How does an antibody hold on to a surface where greasy side chains lie right beside charged ones? That was the problem posed by this largely helical site on the ribonuclease VapC. Its leucines and isoleucines offered hydrophobic surface to bury, but around them sat aspartate, glutamate and arginine, which give up their water reluctantly unless a polar partner takes its place.

The target sequence was: MIAVDTSALMAIVLDEPEANFCIGALETEADLLISAGTVAEALIVSARRNVGGEMARLIDGLGFEIVSLTPASARRVAHAYEMWGKGVHPAGLNFGDCFAYEVAKEHACRLLFVGDDFTKTDIERVI

The starting antibody Fv was: VH: QVQLVQSGAEVKKPGASVKVSCKASGYTFTDSHMHWVRQAPGQGLEWMGYINAESGLAKYHQNFKDRVTMTRDTSISTAYMELSRLRSDDTAVYYCARGEGSLSYLAPMDYWGQGTTVTVSS VL: DIVMSQSPSSLSASVGDRVTITCKSSQSLYLRFVGNNMLAWYQQKPGKSPKLLIYWASTLESGVPDRFSGSGSGTDFTLTISSLQPEDFATYYCQQSRNPHTFGQGTKLEIK

Computed backbone of the complex, before any changes:
């Protein structure tokens, strides 16, 4: 079981250097979790890059368990920003990052991401 | 109709470079990847790499990454492959081929250029 | 690299024969989010560019005759020509597109 950040999905859709690693991780894991907030972010960012159709097909084809936002999860997202947020902590999480962080922590699973955004947090990285 | 028209045959000496062009027509050039595939005389097909026509991002097979450069000019819908430090075993026909579809870098190569013969002789 | 092994390397057959060419990959070519195998078949006649016949292991490219079919999944794939025609004498290549792209070594189909 792993949670997935927007950065991993964008790497696949844009064929970035990490694309093959991300594809491999997604194919080997039986259960894939994603925040509804992360899905919204991925669709918006990919549409701005003219790859929104590819992103939608990728998300639909992977069969994610999409984790809804609740009053409780919204508060946990806000606390993630208080702990690790840009201007608060060297990890520098942005608003979107906090949705991925919350799902990974709440479900006690590793997070698939690309880049350094979560490396200074307590998140466990997918290899 | 989709067409890929390549530059003409080239004869080169070892150590030289060659730049092959591939002009696309009949589709939106920037919606695709352009692959380069070569074939030595009597041999099979060898994938060299591709370029994303919109971004200009290229990926090369490990065997060529130190000697190949793939570029494009979107204003004239043309892709280029340049191979440097030519050796006699680089003698081959060089093809461009279009990849289009969902995640276009995974797509099959549905249209191919006519090929460009490059001969490297000492 | 994913290694693609074709069998046989060459084949002699007569017009009207049923022909089977196999292709084996060193790793699974199935991608769950595509819902298909990243395997294509190409035909190449002497002095000509390759022509796409089949993609996703079994989907026939537009304009390709129905006598061509593809089957298989994962690592084992087959191209079948149900009744060989004179224009089918060529070299056939399988190709995987997972990454990096690789071709099989080819199967030369000759007239008997």
């Amino acid at each position: 079981m792993i949670a997935v950040d927007t950065s991993a999905l964008m790497a696949i859709v844009l064929d970035e250097p990490e694309a093959n690693f991300c594809i491999g991780a997604l194919e080997t894991e039986a259960d894939l979790l994603i925040s509804a907030g992360t899905v919204a972010e991925a669709l918006i960012v990919s549409a701005r890059r003219n790859v929104g159709g590819e992103m939608a097909r990728l998300i639909d084809g992977l069969g994610f368990e999409i984790v809804s936002l609740t009053p409780a999860s919204a508060r946990r997202v806000a606390h993630a920003y208080e702990m690790w947020g840009k201007g608060v902590h060297p990890a520098g999480l942005n608003f979107g990052d906090c949705f991925a962080y919350e799902v990974a922590k709440e479900h006690a699973c590793r997070l698939l991401f690309v880049g350094d955004d979560f490396t200074k947090t307590d998140i466990e990285r997918v290899i | 109709q989709v067409q890929l028209v390549q530059s003409g045959a080239e004869v080169k000496k070892p150590g030289a470079s060659v730049k092959v062009s591939c002009k696309a027509s009949g589709y939106t050039f920037t919606d695709s990847h352009m692959h380069w595939v070569r074939q030595a005389p009597g041999q099979g097909l060898e994938w060299m790499g591709y370029i994303n026509a919109e971004s200009g991002l290229a990926k090369y097979h490990q065997n060529f990454k130190d000697r190949v450069t793939m570029t494009r000019d979107t204003s004239i819908s043309t892709a280029y492959m340049e191979l440097s430090r030519l050796r006699s075993d680089d003698t081959a026909v060089y093809y461009c081929a279009r990849g289009e579809g969902s995640l276009s870098y995974l797509a099959p190569m549905d249209y191919w250029g006519q090929g460009t013969t490059v001969t490297v002789s000492s | 690299d994913i290694v693609m092994s074709q069998s046989p390397s060459s084949l002699s057959a007569s017009v009207g024969d049923r022909v089977t060419i196999t292709c084996k990959s060193s790793q699974s070519l199935y991608l769950r989010f595509v819902g298909n195998n990243m395997l294509a078949w190409y035909q190449q006649k002497p002095g000509k560019s390759p022509k796409l016949l089949i993609y996703w292991a079994s989907t026939l490219e537009s304009g390709v005759p129905d006598r061509f079919s593809g089957s298989g999944s994962g690592t084992d794939f087959t191209l079948t020509i149900s009744s060989l025609q004179p224009e089918d004498f060529a070299t056939y290549y399988c190709q995987q597109s997972r990454n990096p792209h690789t071709f099989g070594q080819g199967t030369k189909l000759e007239i008997k």

Residues marked H: belong to the heavy chain, those marked L: to the light chain, and those with no prefix to the target. Numbering runs sequentially along each chain and follows no antibody scheme. Every structure and binding effect here was predicted by a model, and none is an experimental finding.

In the starting model, CDR-H2 met D15 through H:Y50 and H:K59, while CDR-H3 set H:L103 and H:Y105 beside I12. From CDR-L1, L:L31 and L:R32 engaged E27 and L:F33 lay on a hydrophobic patch, and in CDR-L3, L:N99 hydrogen-bonded to N20. Each candidate was made from the best design so far, the template, and compared with it.

## Candidate 1: H:S104

We begin in CDR-H3 with H:S104->Y, which was predicted to bind worse than the template. The serine had only grazed E54, and the tyrosine could not be placed reliably. A large ring may have been awkward at this point in the loop, but no contacts were available to confirm that. The serine stayed.

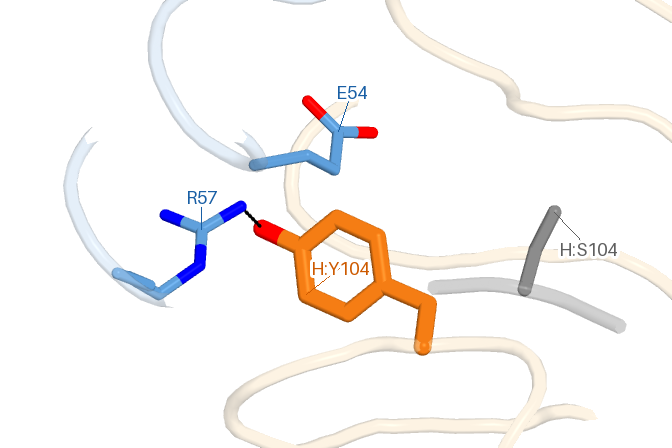
H:S104->Y near target E54 and R57, with the old side chain in gray, the new one in orange and target residues in blue. Each close-up shows one of several predicted models, with close polar atoms joined by dashes; the text counts only contacts that most of the models share.

## Candidate 2: H:L103

One residue earlier, H:L103->H scored below the template. Leucine had rested against I12 and V13, with its backbone hydrogen-bonded to E54. The model settled on no dependable arrangement for histidine. Plausibly, its polar ring was a poor partner for those aliphatic side chains, and the mutation was dropped.

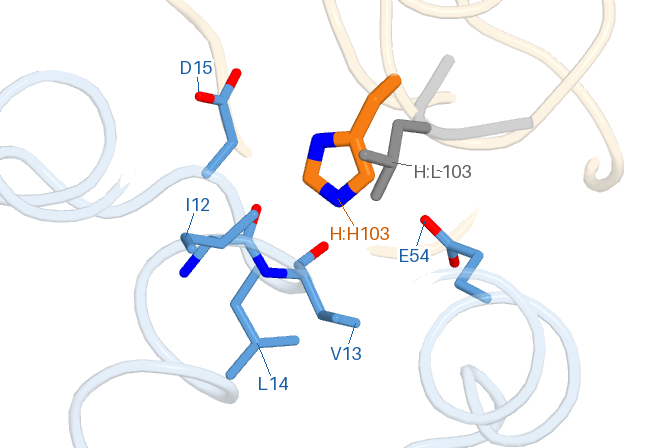
H:L103->H beside target I12, V13, L14, D15 and E54.

## Candidate 3: H:L103

With H:L103->F, the modelled interaction got much stronger. Where leucine had covered I12 and V13, phenylalanine lay against V13, E54 and L58, although the backbone hydrogen bond to E54 was no longer seen. Notice that histidine was aromatic too, so a ring alone was not enough. The likelier advantage was a large nonpolar face, able to reach from V13 across to L58 on another helix. This candidate became the template.

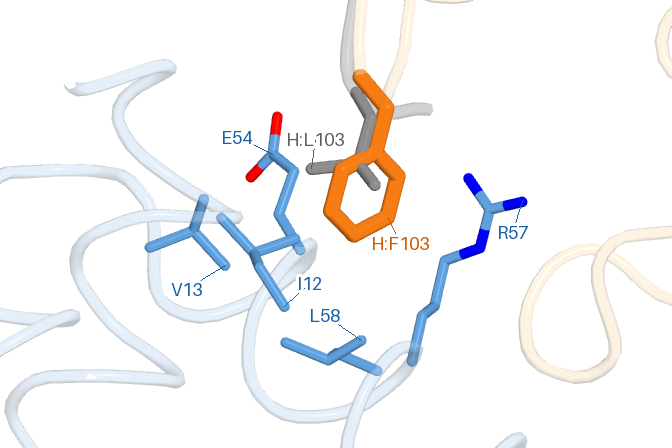
H:L103->F among target I12, V13, E54, R57 and L58.

## Candidate 4: L:R32

Over in CDR-L1, L:R32->V came out far behind in the prediction. Arginine had donated hydrogen bonds to the backbone of L26 and E29, while its own backbone bonded to E27. Valine merely brushed E27 and G61. Elsewhere, L:L31 lost E27 and H:Y105 lost I23, and a new salt bridge from L:R98 to E27 did not make up the difference.

Backbone carbonyls at the end of a helix often lack partners, and a long hydrogen-bond donor probably served them as valine could not. The arginine was kept.

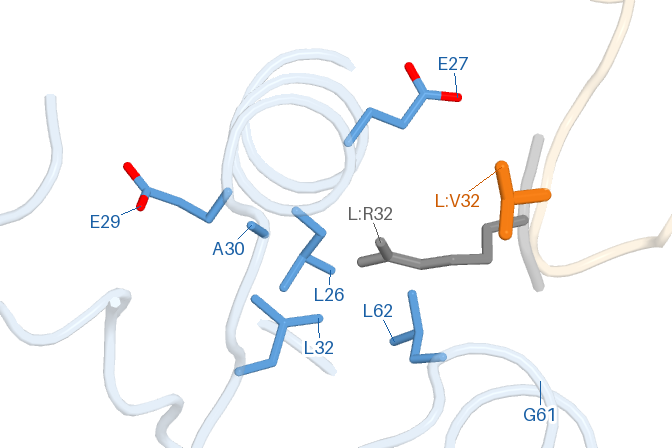
L:R32->V with target L26, E27, E29 and G61.

## Candidate 5: H:Y50 and H:F103

The pair H:Y50->K/H:F103->E was predicted to destabilize the complex severely. In the template, H:Y50 had both leaned on D15 and hydrogen-bonded to it, and H:F103 had covered V13, E54 and L58. Neither replacement had a trustworthy position. Glutamate would presumably have brought negative charge next to E54 and onto hydrophobic surface, but the loss could not be divided between the mutations. Both were discarded.

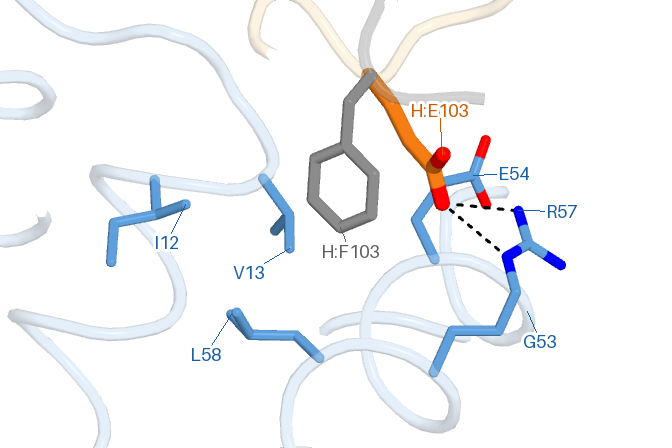
H:F103->E, one mutation of the pair, near target V13, E54, R57 and L58.

## Candidate 6: H:S102

In CDR-H3, H:S102->M was predicted to bind better. Serine had made a hydrogen bond to R57. Methionine gave that up and stretched along E54 and R57, and the neighboring H:F103 also came into contact with R57.

Remember that glutamate and arginine carry their charges on hydrocarbon stems. Covering those stems with a longer side chain was apparently worth more than the serine's hydrogen bond. Methionine joined H:F103 in the template.

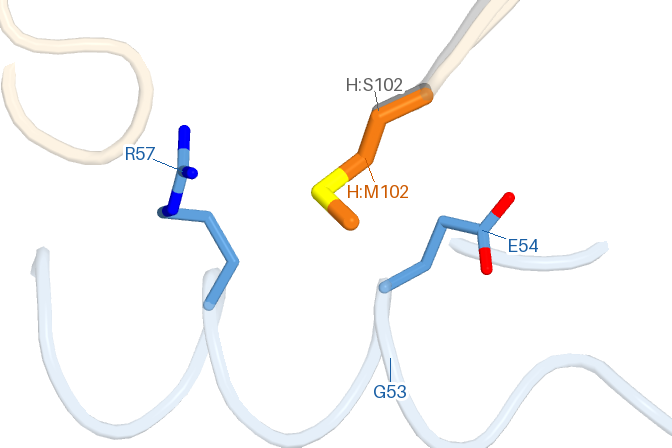
H:S102->M alongside target G53, E54 and R57.

## Candidate 7: L:F33

Back in CDR-L1, L:F33->L scored far below the template. Phenylalanine had sat on the patch formed by I23, L58, G61 and L62, and the leucine variant yielded no reliable geometry. Glycine leaves a shallow hollow in a helix surface, which a flat ring can cover well. Leucine, though hydrophobic, may have lacked the reach and shape for that job, and it was not retained.

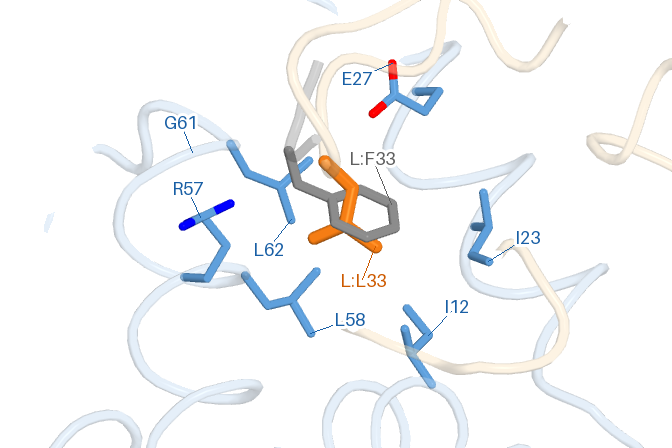
L:F33->L laid onto the template's pose, with target I23, L58, G61 and L62.

## Candidate 8: L:F33

At the same position, L:F33->R made the modelled interaction much weaker. Again the placement of the new side chain was uncertain. Arginine had length to spare, but taking the ring's place among I23, L58 and L62 would have meant stripping water from a charge, a likely cost. The template kept its phenylalanine.

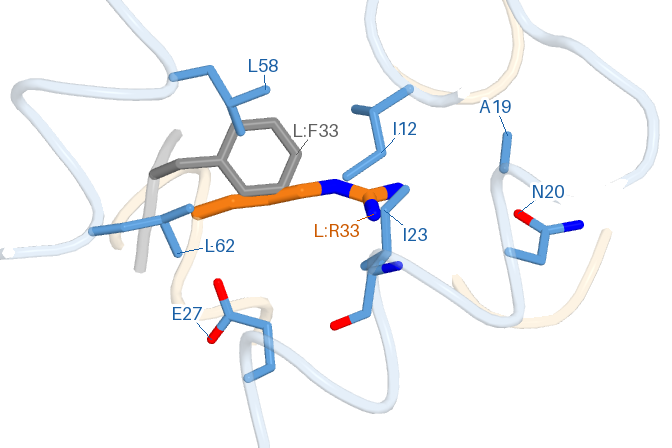
L:F33->R superimposed on the template's pose, near target I23, E27, L58 and L62.

## Candidate 9: H:L57 and L:L31

A mutation in each chain, H:L57->T/L:L31->N, gave a candidate predicted to bind far worse. The CDR-H2 leucine had rested on E16 and the CDR-L1 leucine on E27, so each had lain against a glutamate. The model could not say with confidence where their replacements went. Smaller, more polar residues may have covered those glutamates less well, though either mutation could have dominated. Both leucines remained.

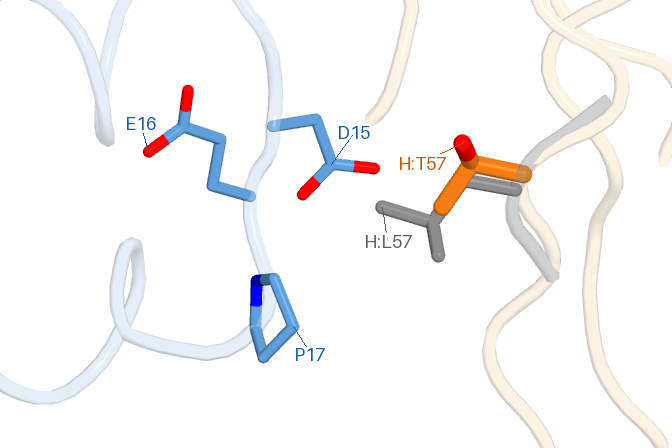
H:L57->T from this pair, overlaid on the template's pose beside target D15, E16 and P17.

## Candidate 10: H:M102 and L:P100

The combination H:M102->L/L:P100->L came out ahead in the prediction. In CDR-H3, leucine touched E54 and R57 just as methionine had. In CDR-L3, proline had made no lasting contact with the target, and its replacement only skimmed N20. Farther away, H:L57 picked up P17.

These modest changes did not clearly explain the gain. Leucine has less flexibility to lose than methionine, and removing a proline can let a loop resettle, but neither mutation was tested alone. Both went forward into the template.

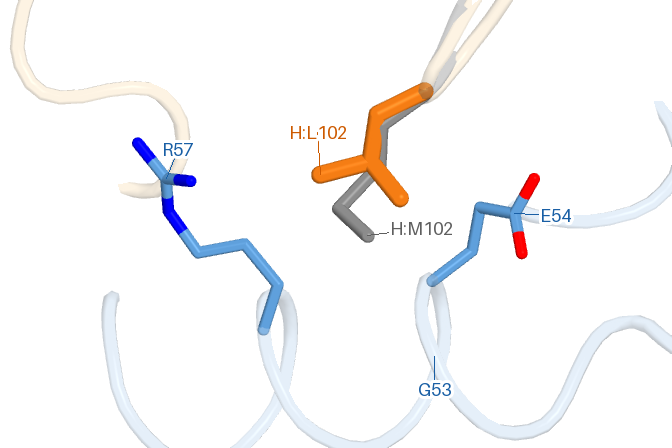
H:M102->L, the heavy-chain mutation of the pair, with target G53, E54 and R57.

## Candidate 11: H:K59 and L:F33

Next came H:K59->N/L:F33->Y, which scored far below the template. In CDR-H2, lysine had lain along D15, formed a salt bridge with it and hydrogen-bonded to the backbone of E16. Asparagine scarcely reached D15, and H:L57 lost its hold on E16 and P17. In CDR-L1, tyrosine still covered L58, G61 and L62, but lost I23 and the backbone bond to E27.

A missing charge partner and a hydroxyl on a nonpolar patch were both reasonable suspects, and this candidate could not separate them. Neither mutation was kept.

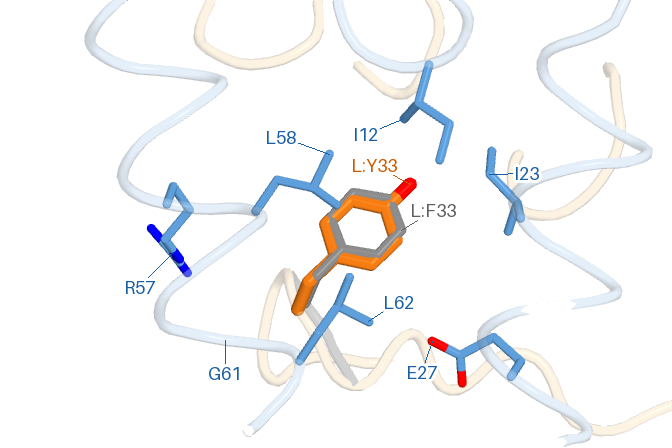
L:F33->Y from this pair, among target I23, E27, L58, G61 and L62.

## Candidate 12: L:L31

The mutation L:L31->F was predicted to destabilize the complex greatly. Leucine had lain against E27, whereas the ring went to I23. H:Y105 lost its own contact with I23, H:F103 lost R57, and L:R32 traded its hydrogen bond to the L26 backbone for one to the G61 backbone.

There were gains as well, a salt bridge from H:E54 to target R49 and a backbone bond from H:F103 to target E54. Still, the bulkier residue seemed to have shifted the interface into a less favorable fit, so leucine stayed.

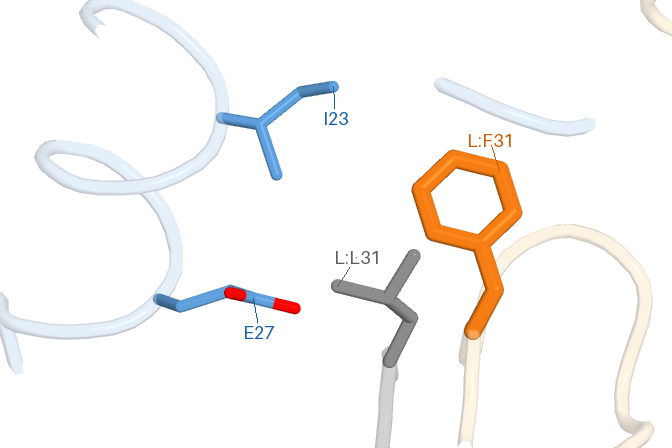
L:L31->F next to target I23 and E27.

## Candidate 13: L:V34

Further along CDR-L1, L:V34->L left predicted binding essentially unchanged. Both residues hydrogen-bonded to R57 through their backbone. Leucine also leaned against R57, while H:H33 gained contact with D15 and H:F103 with I12, yet these additions brought no clear benefit. Perhaps the backbone bond, which either residue could supply, was what counted here. The template retained valine.

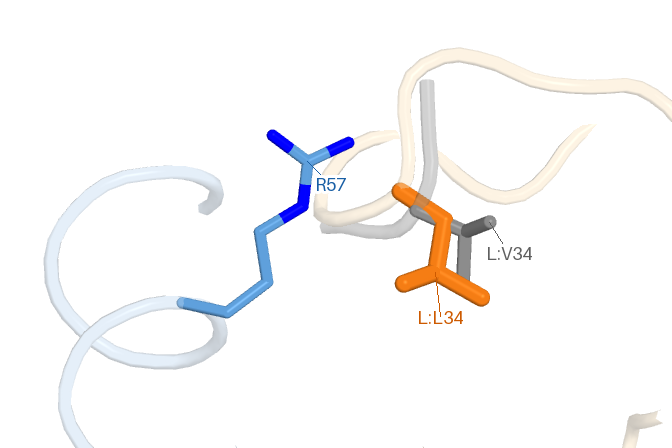
L:V34->L beside target R57.

## Candidate 14: H:L102

In CDR-H3, H:L102->E scored about level with the template. Leucine had covered E54 and R57; glutamate stayed against E54 and formed a salt bridge with R57. H:F103 gained a backbone hydrogen bond to E54, while L:F33 lost its own to R57.

Why was a salt bridge no help? Its benefit may have been offset by the cost of shedding water and by the like charge of E54. The position appeared to tolerate either chemistry, and leucine remained in place.

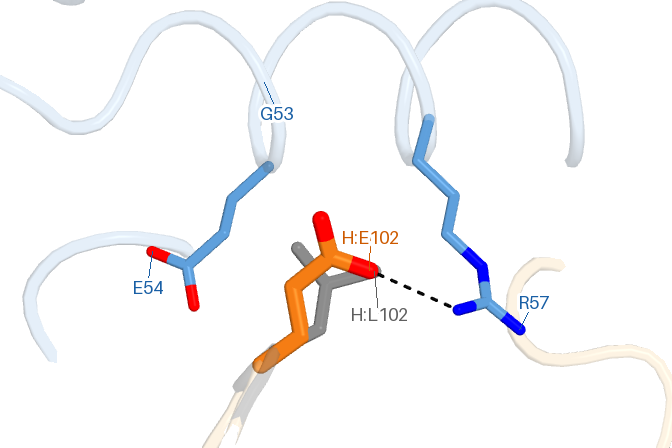
H:L102->E with target G53, E54 and R57.

## Candidate 15: H:H33 and L:F33

With H:H33->Y/L:F33->W, the modelled interaction got weaker. In CDR-H1, tyrosine preserved histidine's hydrogen bond to D15 and also pressed against that residue. In CDR-L1, tryptophan covered the same patch as phenylalanine but lost the backbone bond to E27. Meanwhile H:L57 came away from E16 and P17, and H:Y105 from I23. The larger rings may have nudged other residues off the target, though which was responsible remained open. Neither was adopted.

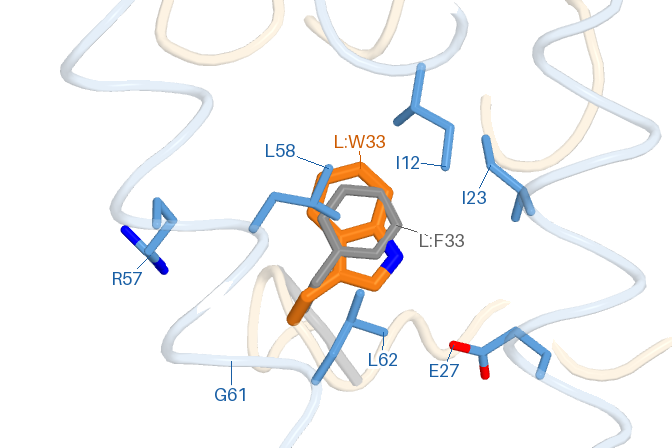
L:F33->W from this pair, with target I23, E27, R57, L58, G61 and L62.

## The design and the site

The best design overall was candidate 10, predicted to bind far better than the start. It differed from the start by H:S102->L/H:L103->F/L:P100->L, and its interface was modelled with confidence.

Its sequence was: VH: QVQLVQSGAEVKKPGASVKVSCKASGYTFTDSHMHWVRQAPGQGLEWMGYINAESGLAKYHQNFKDRVTMTRDTSISTAYMELSRLRSDDTAVYYCARGEGLFSYLAPMDYWGQGTTVTVSS VL: DIVMSQSPSSLSASVGDRVTITCKSSQSLYLRFVGNNMLAWYQQKPGKSPKLLIYWASTLESGVPDRFSGSGSGTDFTLTISSLQPEDFATYYCQQSRNLHTFGQGTKLEIK

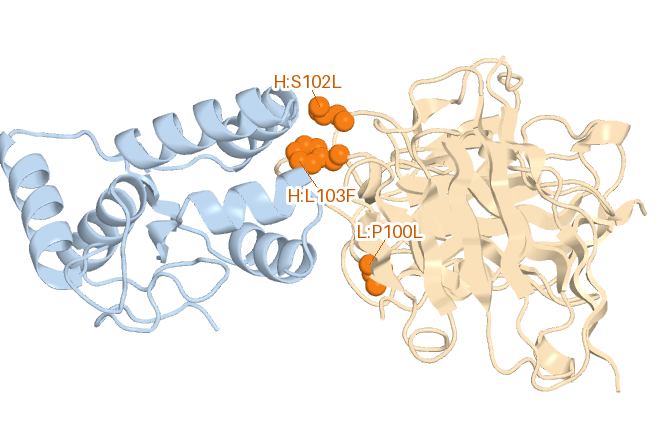
The whole final complex, with the target in pale blue, the antibody in pale orange and the side chains that differ from the start as orange spheres.

So what did this target want? On its hydrophobic surface, the predictions favored phenylalanine, with H:F103 against V13, E54 and R57, and L:F33 over I23, L58, G61 and L62. At H:102 they favored a side chain long enough to lie along E54 and reach R57, with leucine and glutamate about equal.

Around the polar edges, the favored design surrounded D15 with H:H33, H:Y50, H:Y105 and the positive charge of H:K59. It kept a long donor, L:R32, at L26 and E27, and laid the leucines H:L57 and L:L31 against E16 and E27.

The predictions argued against histidine at H:103, leucine or arginine at L:33, valine at L:32, and bulky rings at H:104 or L:31. Glutamate at H:103, larger rings at L:33 and substitutions in CDR-H2 also fared poorly, though only paired mutations tested them. Overall, they favored nonpolar side chains sized to fit their patches, with the surrounding hydrogen bonds and charge partners largely left in place.